Q: The target is a YdhG-like domain-containing protein from a Chloroflexota bacterium, and the binder is an 88-residue minibinder. Structures and binding effects alike are computed here, judged by a model from the interface, and nothing is measured.
Target sequence: MPVGRSGVPTRKLTAKPAKTVDDYIASAPKDRRAALTKLRQTIKAAAPKATEIVSYGMAGFKQGGERVAYFAYWKAHTALYGTSREFIDAHAAELKPYVQSKGTLQFPAGKPLPYGLVTKIVKDRVAEIERAG
Starting binder sequence: SFEEFLKNYKSMSAEEVADKLYDLVIEGAKEEGLSDPDGIYLVFIAYVEAAMGEIPDSFEEDLFEPFLENGKITKEQFIEIYKKYANQ

A model of the two together, with the target as the first chain:
Amino acid sequence: MPVGRSGVPTRKLTAKPAKTVDDYIASAPKDRRAALTKLRQTIKAAAPKATEIVSYGMAGFKQGGERVAYFAYWKAHTALYGTSREFIDAHAAELKPYVQSKGTLQFPAGKPLPYGLVTKIVKDRVAEIERAG
Amino acid sequence: SFEEFLKNYKSMSAEEVADKLYDLVIEGAKEEGLSDPDGIYLVFIAYVEAAMGEIPDSFEEDLFEPFLENGKITKEQFIEIYKKYANQ
Repeated sequence: MPVGRSGVPTRKLTAKPAKTVDDYIASAPKDRRAALTKLRQTIKAAAPKATEIVSYGMAGFKQGGERVAYFAYWKAHTALYGTSREFIDAHAAELKPYVQSKGTLQFPAGKPLPYGLVTKIVKDRVAEIERAG
Repeated sequence: SFEEFLKNYKSMSAEEVADKLYDLVIEGAKEEGLSDPDGIYLVFIAYVEAAMGEIPDSFEEDLFEPFLENGKITKEQFIEIYKKYANQ
């Protein structure tokens, strides 16, 4: 394990984070990339003022310094982070198959993502940001 | 030190391990001049991976949520998460 002088792992982490969302998606298995690309496009369409970043080693979207959405791919699923508790409660029947914890939704790999639900989630968050702003 | 921690942690309870690991991460982040939440999150991942080896995807996701919500994780939150996976 590479560690620094104090025994602390250095900036040489065990994995090198992608620098762009393009690179992040390219790092996924080939059979996952089309779905991740469409997820990215869905978020961008629902949040046209948001900018893309890679943060936490994940694909992130921010508007005016505020978090809009984060997503990440994993071995068995794609996760969407940061859905509000209020939105989850209001749409419990639609979201029940995907809710993992608090504000995390998980979409099984190999099945179509519910892009319409993603649009609703992102638009709700954008409306919240714009009301506060 | 983290190296000394790695030699001794197997004799410690899950709560003791998590408590010490948290302090080591915060101390290490300070030494590296890291104050950004995403950098600190990645340091947590690196330290836990060094201590446990392979980390379940669900652990990484559980660890991320406090950072997303609050820009940081408290020691109490980290202990709770660590114990969840150490007691499986």
The first step is L68A, in the binder's helix 4. Is the L68A variant a stronger binder than the best design so far, which is still the start?

A: No, it is predicted to be much weaker, so the start stays. L68 packs against the target's R67, Y70 and Y81. With alanine there, the model no longer settles on a dependable placement. Probably the small side chain leaves too little greasy surface for that patch.

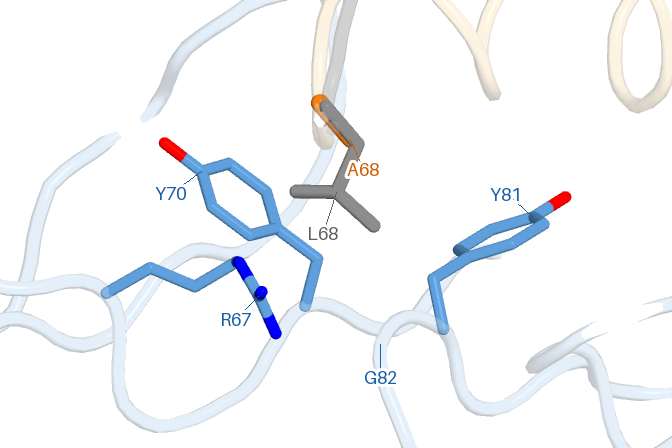
L68A in close-up, laid onto the earlier design's pose, with the old side chain gray, the new one orange and the target's R67, Y70, Y81 and G82 blue. Here and below, any dashes link polar atoms that lie close in one sampled model; only those that persist from model to model count as bonds in the text.

Q: Would it be possible to tell me how binding shifts, if at all, with F64H, one helical turn earlier?

A: It shifts sharply downward in the prediction, and the start remains the best design so far. F64 packs on four target residues: Y56, M58, Y70 and Y81. The histidine version has no pose the model trusts, so its contacts can't be read. Histidine keeps a ring but is more polar, which may suit this largely greasy pocket poorly.

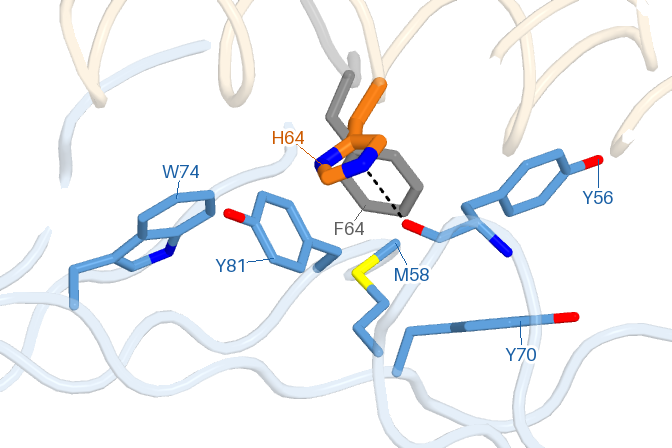
F64H in close-up, with the target's Y56, M58, Y70, W74 and Y81.

Q: I'm tempted to drop L42M, in the binder's helix 3, from the panel. Would that mean missing a better binder?

A: No, it is expected to bind about the same, and the start is kept. L42 only grazes the target's P17 and Y56, and M42 grazes Y56 alone. The pose moves a little: the binder's D38 now packs on S55 and hydrogen-bonds to the backbone of Y56, while E60 forms a salt bridge with R11. Leucine and methionine are both greasy and similar in size, which fits the small effect.

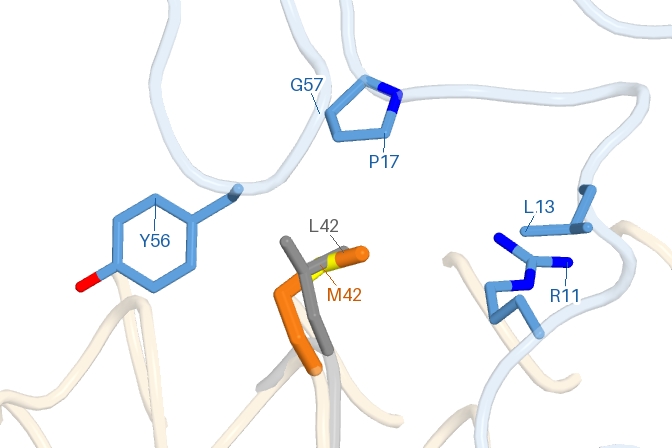
L42M in close-up, with the target's R11, L13, P17, Y56 and G57.

Q: Back to position 68 with a ring this time. Is it true that L68Y would leave binding to the target unaffected?

A: No, predicted binding would drop a long way, and the start stays in place. The leucine's packing on the target's R67, Y70 and Y81 is not replaced by anything readable, because the model finds no reliable pose for Y68. Tyrosine is larger than leucine and carries a polar hydroxyl; either could be the problem, and this step can't separate them.

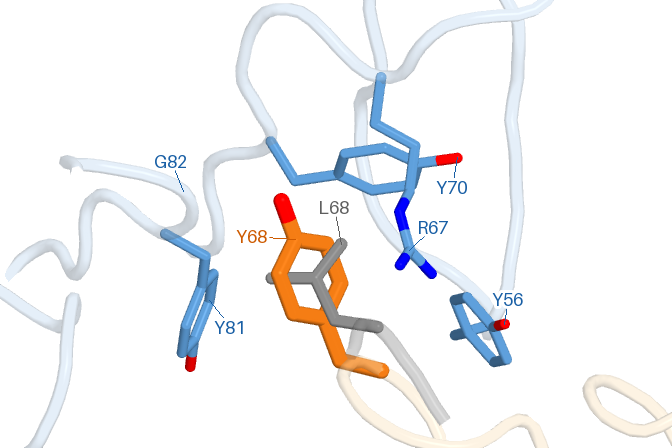
L68Y in close-up, with the target's Y56, R67, Y70, Y81 and G82.

Q: Is E32K, in the binder's helix 2, a gain-of-affinity substitution?

A: Yes, predicted affinity improves, and E32K is carried forward. The contacts don't say why. Neither E32 nor K32 holds a steady contact with the target. The pose shifts, so that the binder's E49 gains a hydrogen bond to T10 while D38 loses one to S55. The swap does reverse a charge, but how that helps is unclear.

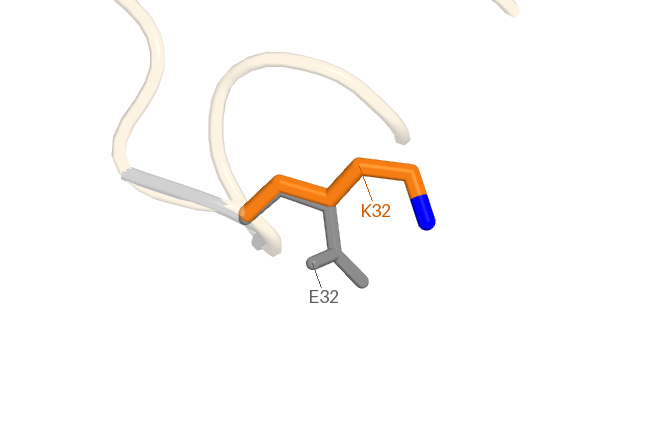
E32K in close-up, with the old binder laid onto the new pose and no target residue close enough to be drawn.

Q: With K32 in place, is the K10E variant, changed in helix 1, a stronger binder than the best design so far?

A: No, it is predicted to be equivalent, so the E32K design stays. K10 has no lasting contact with the target, and neither does E10, though the pose moves somewhat. Even a full charge reversal appears to cost or gain little here, as might be expected of a side chain that isn't engaged.

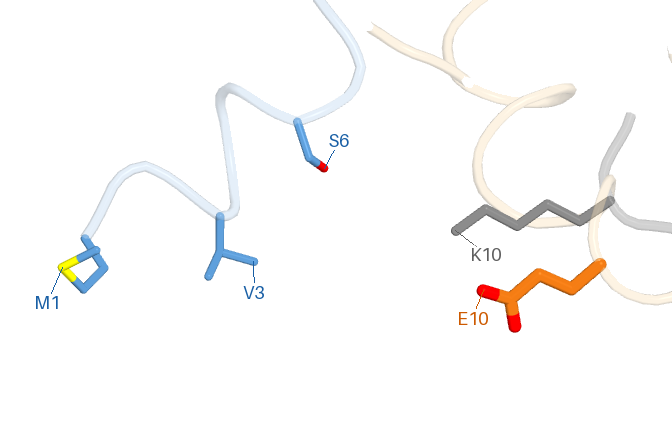
K10E in close-up, with the target's M1, V3 and S6.

Q: How does binding shift, if at all, with I45A in helix 3?

A: It shifts far downward in the prediction, and the E32K design is kept. I45 merely brushes the target's L13, and A45 loses even that. Meanwhile the moved pose gains contacts: D38 hydrogen-bonds to S55, E60 forms a salt bridge with R11, and the backbone of F67 hydrogen-bonds to Y56. Alanine removes greasy bulk, but the listed contacts don't account for so large a fall.

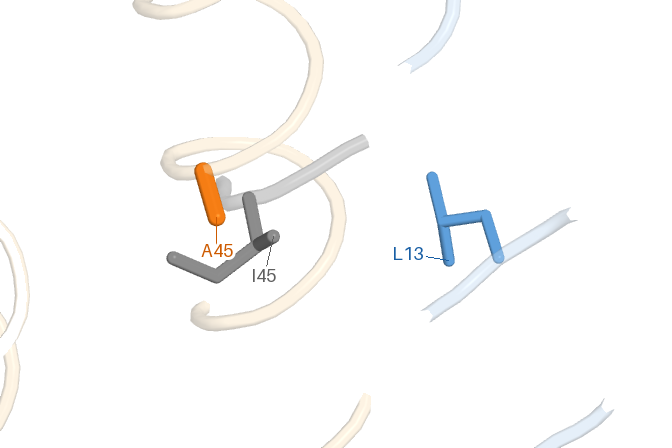
I45A in close-up, with the target's L13.

Q: I'm tempted to drop P37Y, at the binder's helix 3, from the panel. Would that mean missing a better binder?

A: No, drop it; binding is predicted to decline, and the E32K design stands. P37 packs on the target's Y56, whereas Y37 only skims it. The pose also shifts, and E49 loses both its hydrogen bond to T10 and its packing on L13. The bulkier tyrosine probably doesn't fit against Y56 as well as the compact proline.

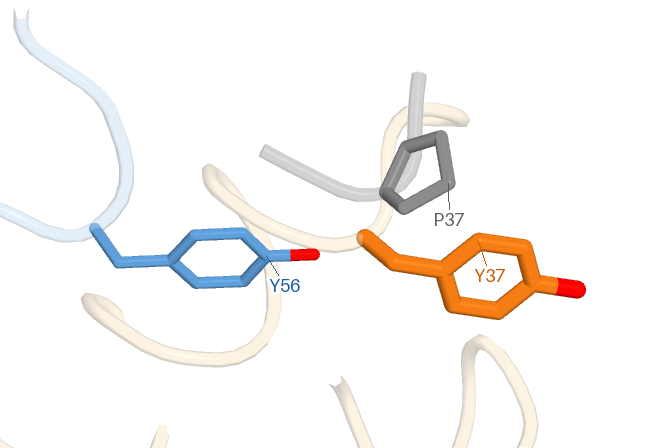
P37Y in close-up, with the target's Y56.

Q: Is it true that E60G, in helix 4, would leave binding to the target unaffected?

A: No, predicted binding would drop steeply, and the E32K design remains the best so far. E60 packs on the target's W74. Glycine has no side chain to do that, which is the likely reason the model can't place this variant with any confidence.

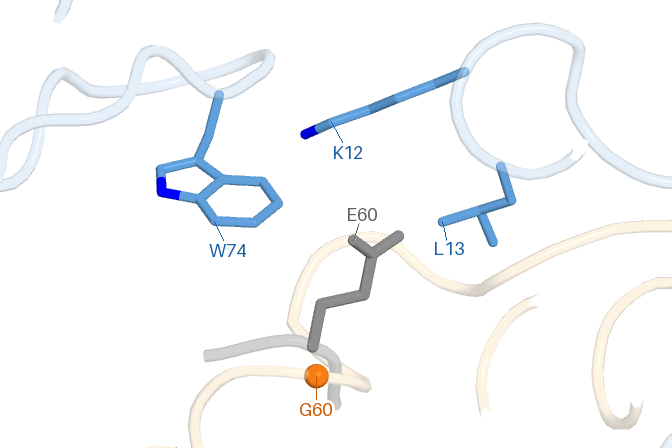
E60G in close-up, laid onto the earlier design's pose, with the target's K12, L13 and W74.

Q: Is Y41L, in helix 3, a gain-of-affinity substitution?

A: No, it is predicted to reduce affinity, and the E32K design is kept. Both Y41 and L41 pack on the target's Y56, so the contact survives, but leucine lacks the aromatic ring, which may make it a poorer partner. Elsewhere L42 gains packing on L13 and the backbone of F67 gains a hydrogen bond to Y56, while E49 loses its contacts with T10 and L13.

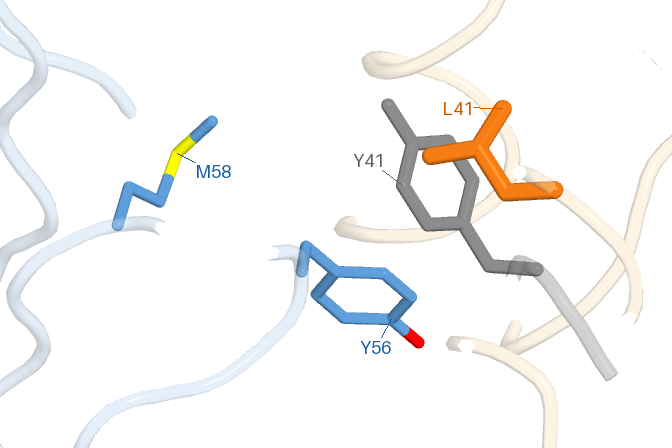
Y41L in close-up, with the target's Y56 and M58.

Q: Position 64 once more, now with a polar chain that has no ring. Is the F64Q variant stronger than the best design so far?

A: No, weaker by prediction, so the E32K design stays. The side chain of Q64 hydrogen-bonds to the backbone of the target's Y56 and packs on M58 and W74, but F64's packing on Y56, Y70 and Y81 is gone. L68 picks up M58, while E49 loses T10 and L13 and E65 loses its hydrogen bond to S101. One new hydrogen bond seems not to repay the lost greasy, aromatic packing.

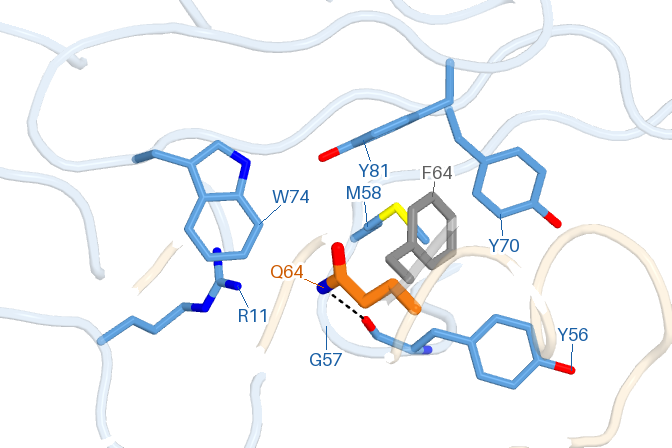
F64Q in close-up, with the target's R11, Y56, G57, M58, Y70, W74 and Y81.

Q: What about the loop before helix 4? How does binding shift, if at all, with E54Y?

A: It doesn't shift appreciably in the prediction, and the E32K design is retained. E54 has no steady contact with the target, and Y54 manages only a light touch on T10 as the pose adjusts. A large aromatic probably adds little when it finds so little to pack against.

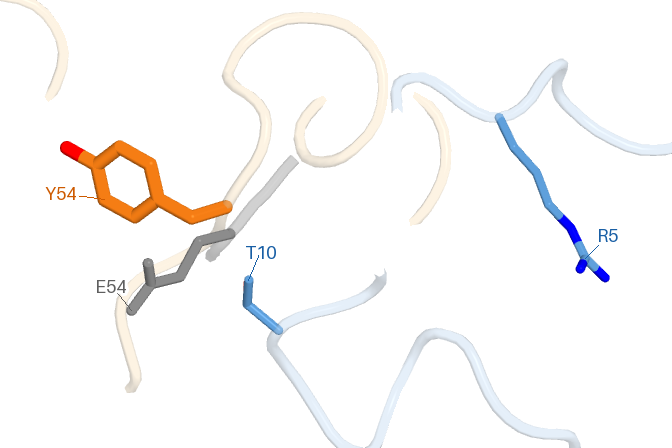
E54Y in close-up, with the target's R5 and T10.

Q: I'm tempted to drop F67Y, in helix 4, from the panel. Would that mean missing a better binder?

A: No, drop it; the model expects weaker binding, and the E32K design holds. The residue packs on the target's Y56 both before and after. The pose shifts, though, and E49 no longer packs on L13. The swap adds only a hydroxyl, so its polarity may be unwelcome here.

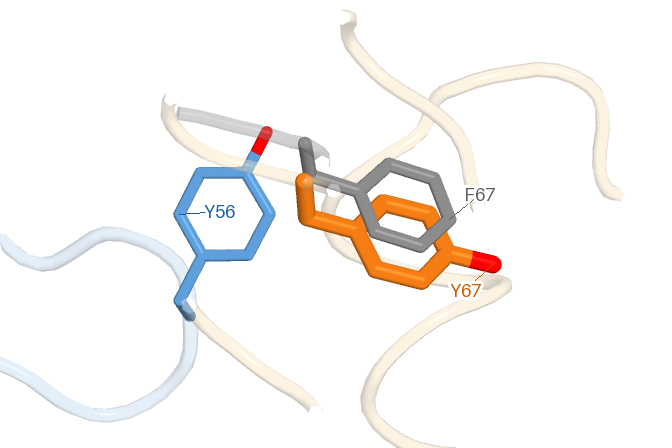
F67Y in close-up, with the target's Y56.

Q: Is it true that E60K would leave binding to the target unaffected?

A: No, predicted binding would rise, and E60K joins E32K in the best design so far. K60 still packs on the target's W74, as E60 does. The shifted pose adds packing of F2 and Y47 on P9 and gives up E49's hydrogen bond to T10. Lysine is long enough to cover the tryptophan, and its positive charge may suit that aromatic surface better than glutamate's negative one.

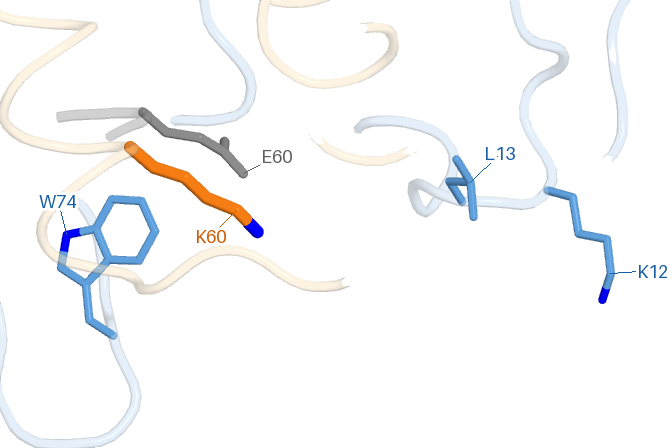
E60K in close-up, with the target's K12, L13 and W74.

Q: Is F64V, a smaller greasy side chain, a gain-of-affinity substitution?

A: No, it is predicted to reduce affinity, so the design with K32 and K60 stays. V64 keeps the target's Y56, M58 and Y81 but loses Y70. Around it, L68 gains Y56 and loses R67, and E61 stops packing on Y81. Valine is greasy but small and not aromatic, so it probably fills less of this site.

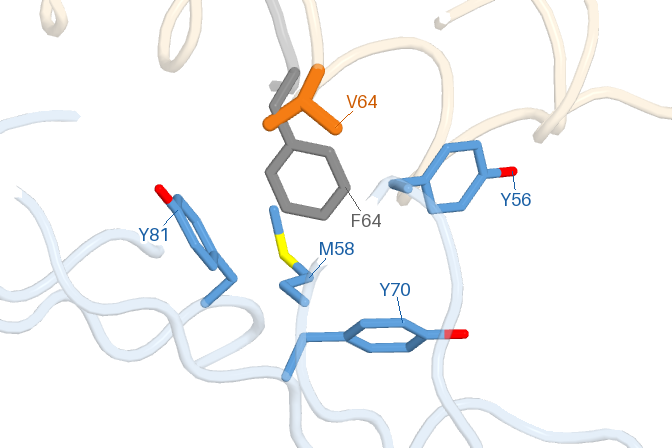
F64V in close-up, with the target's Y56, M58, Y70 and Y81.

Q: Is the L68F variant a stronger binder than the best design so far?

A: Yes, predicted to be stronger, and L68F is carried forward with K32 and K60. F68 keeps the leucine's packing on the target's R67, Y70 and Y81 and adds Y56 and G82, while its backbone hydrogen-bonds to R67. The costs are Y47's packing on P9 and E61's on H77 and Y81. The larger, wholly nonpolar ring likely covers more of the patch.

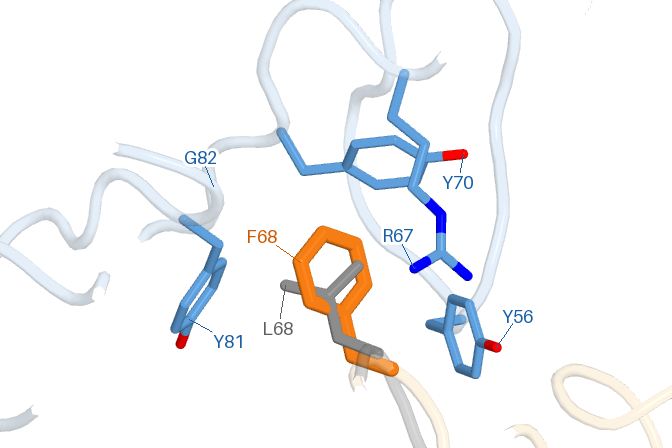
L68F in close-up, with the target's Y56, R67, Y70, Y81 and G82.

Q: How does binding shift, if at all, with D57W, at the binder's helix 4?

A: It shifts far downward in the prediction, and the L68F design is kept. D57 packs on the target's W74, and its side chain hydrogen-bonds to the backbone of K75. W57 packs on Y73, W74 and K75 but loses that hydrogen bond. The extra packing evidently doesn't compensate, perhaps because a bulky, uncharged side chain can't stand in for a small acidic one.

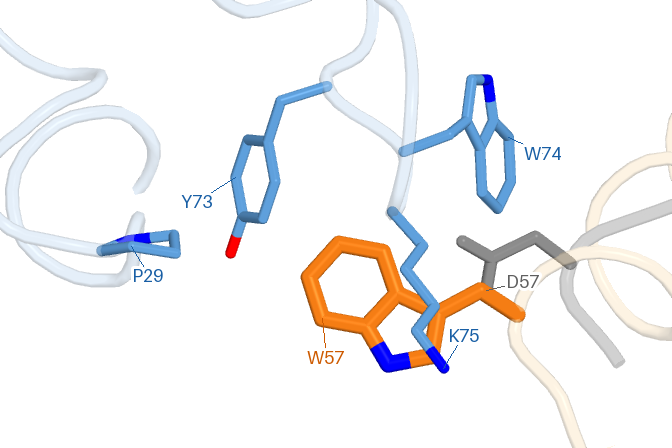
D57W in close-up, with the target's P29, Y73, W74 and K75.

Q: I'm tempted to drop F68Q from the panel. Would that mean missing a better binder?

A: No, drop it; binding is predicted to decline, and the L68F design stays. Of F68's contacts, Q68 keeps only the packing on the target's Y81. K32 and Y47 gain packing on V8, and Y47 also regains P9, but that doesn't make up the difference. A polar side chain likely suits this patch less well than a greasy ring.

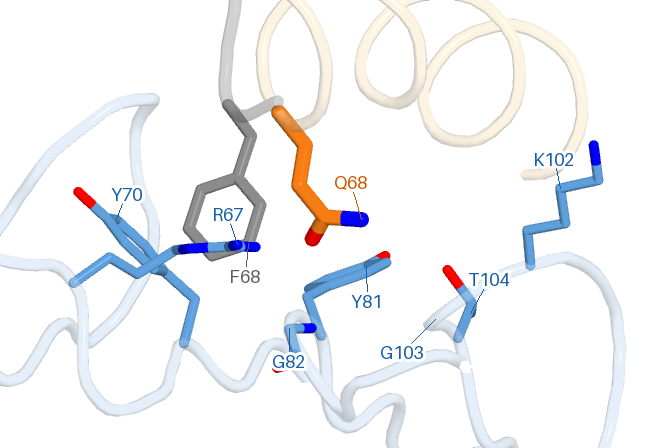
F68Q in close-up, with the target's R67, Y70, Y81, G82, K102, G103 and T104.

Q: Is it true that F68V would leave binding to the target unaffected?

A: No, predicted binding would drop heavily, and the L68F design still stands. V68 packs only on the target's R67, losing Y56, Y70, Y81 and G82 along with the backbone hydrogen bond. E61 regains packing on H77 and Y81, and E65 gains a hydrogen bond to T104. Valine is greasy, but probably too small to span the site.

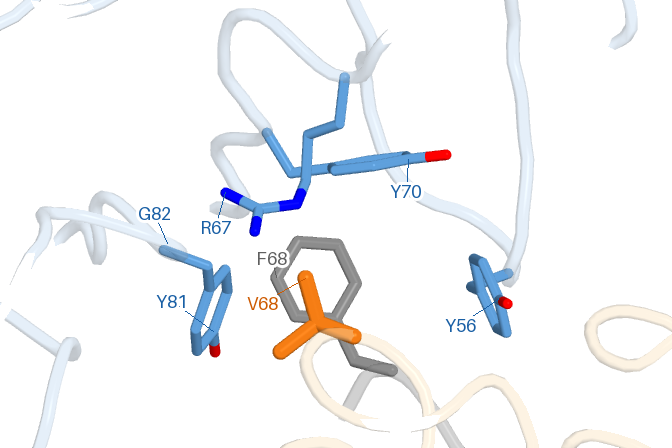
F68V in close-up, with the target's Y56, R67, Y70, Y81 and G82.

Q: Which design is best overall, then?

A: The one carrying E32K, E60K and L68F, predicted to bind far more strongly than the start.
Final binder sequence: SFEEFLKNYKSMSAEEVADKLYDLVIEGAKEKGLSDPDGIYLVFIAYVEAAMGEIPDSFKEDLFEPFFENGKITKEQFIEIYKKYANQ

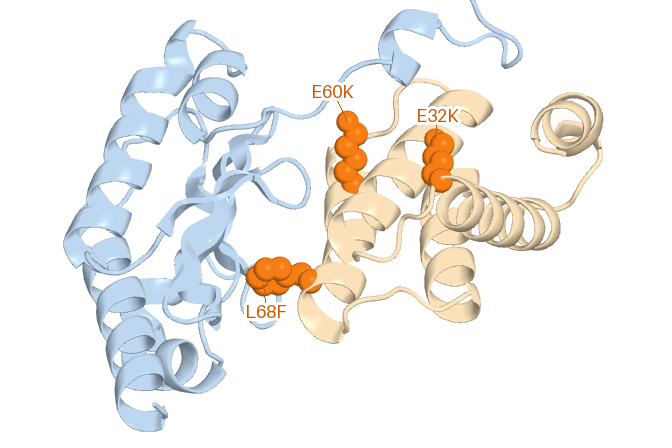
The whole final complex, target pale blue and binder pale orange, with the side chains that differ from the start, K32, K60 and F68, as orange spheres.

Q: What does this target want from a binder?

A: The predictions favor a greasy, aromatic core on helix 4, set against the target's Y56, M58, R67, Y70 and Y81. Position 64 wants phenylalanine: histidine, glutamine and valine all fall short. Position 68 also favors phenylalanine, with leucine next. Alanine, tyrosine, valine and glutamine all lose ground there, though alanine and tyrosine were tried only in the starting design.

Beside that core, position 60 needs a side chain long enough to cover the target's W74, with lysine favored over glutamate and glycine a poor choice. Position 57 favors aspartate, which reaches the backbone of K75; tryptophan is the only alternative tried. E61, never varied, hydrogen-bonds to W74, H77 and Q106 in the final design, so it looks worth keeping.

Around the target's Y56, the predictions favor proline at 37, tyrosine at 41 and phenylalanine at 67, each over the single alternative tried. Isoleucine at 45 is also worth keeping, and lysine at 32 helps, though the contacts explain neither well. Positions 10, 42 and 54 tolerated the one swap each received, but E54 forms a salt bridge with K75 in the final design, where it hasn't been retested.

What to avoid is shrinking or adding polarity at 64 and 68, stripping the side chain at 60, and trading the compact residues at 37 and 57 for bulky aromatics.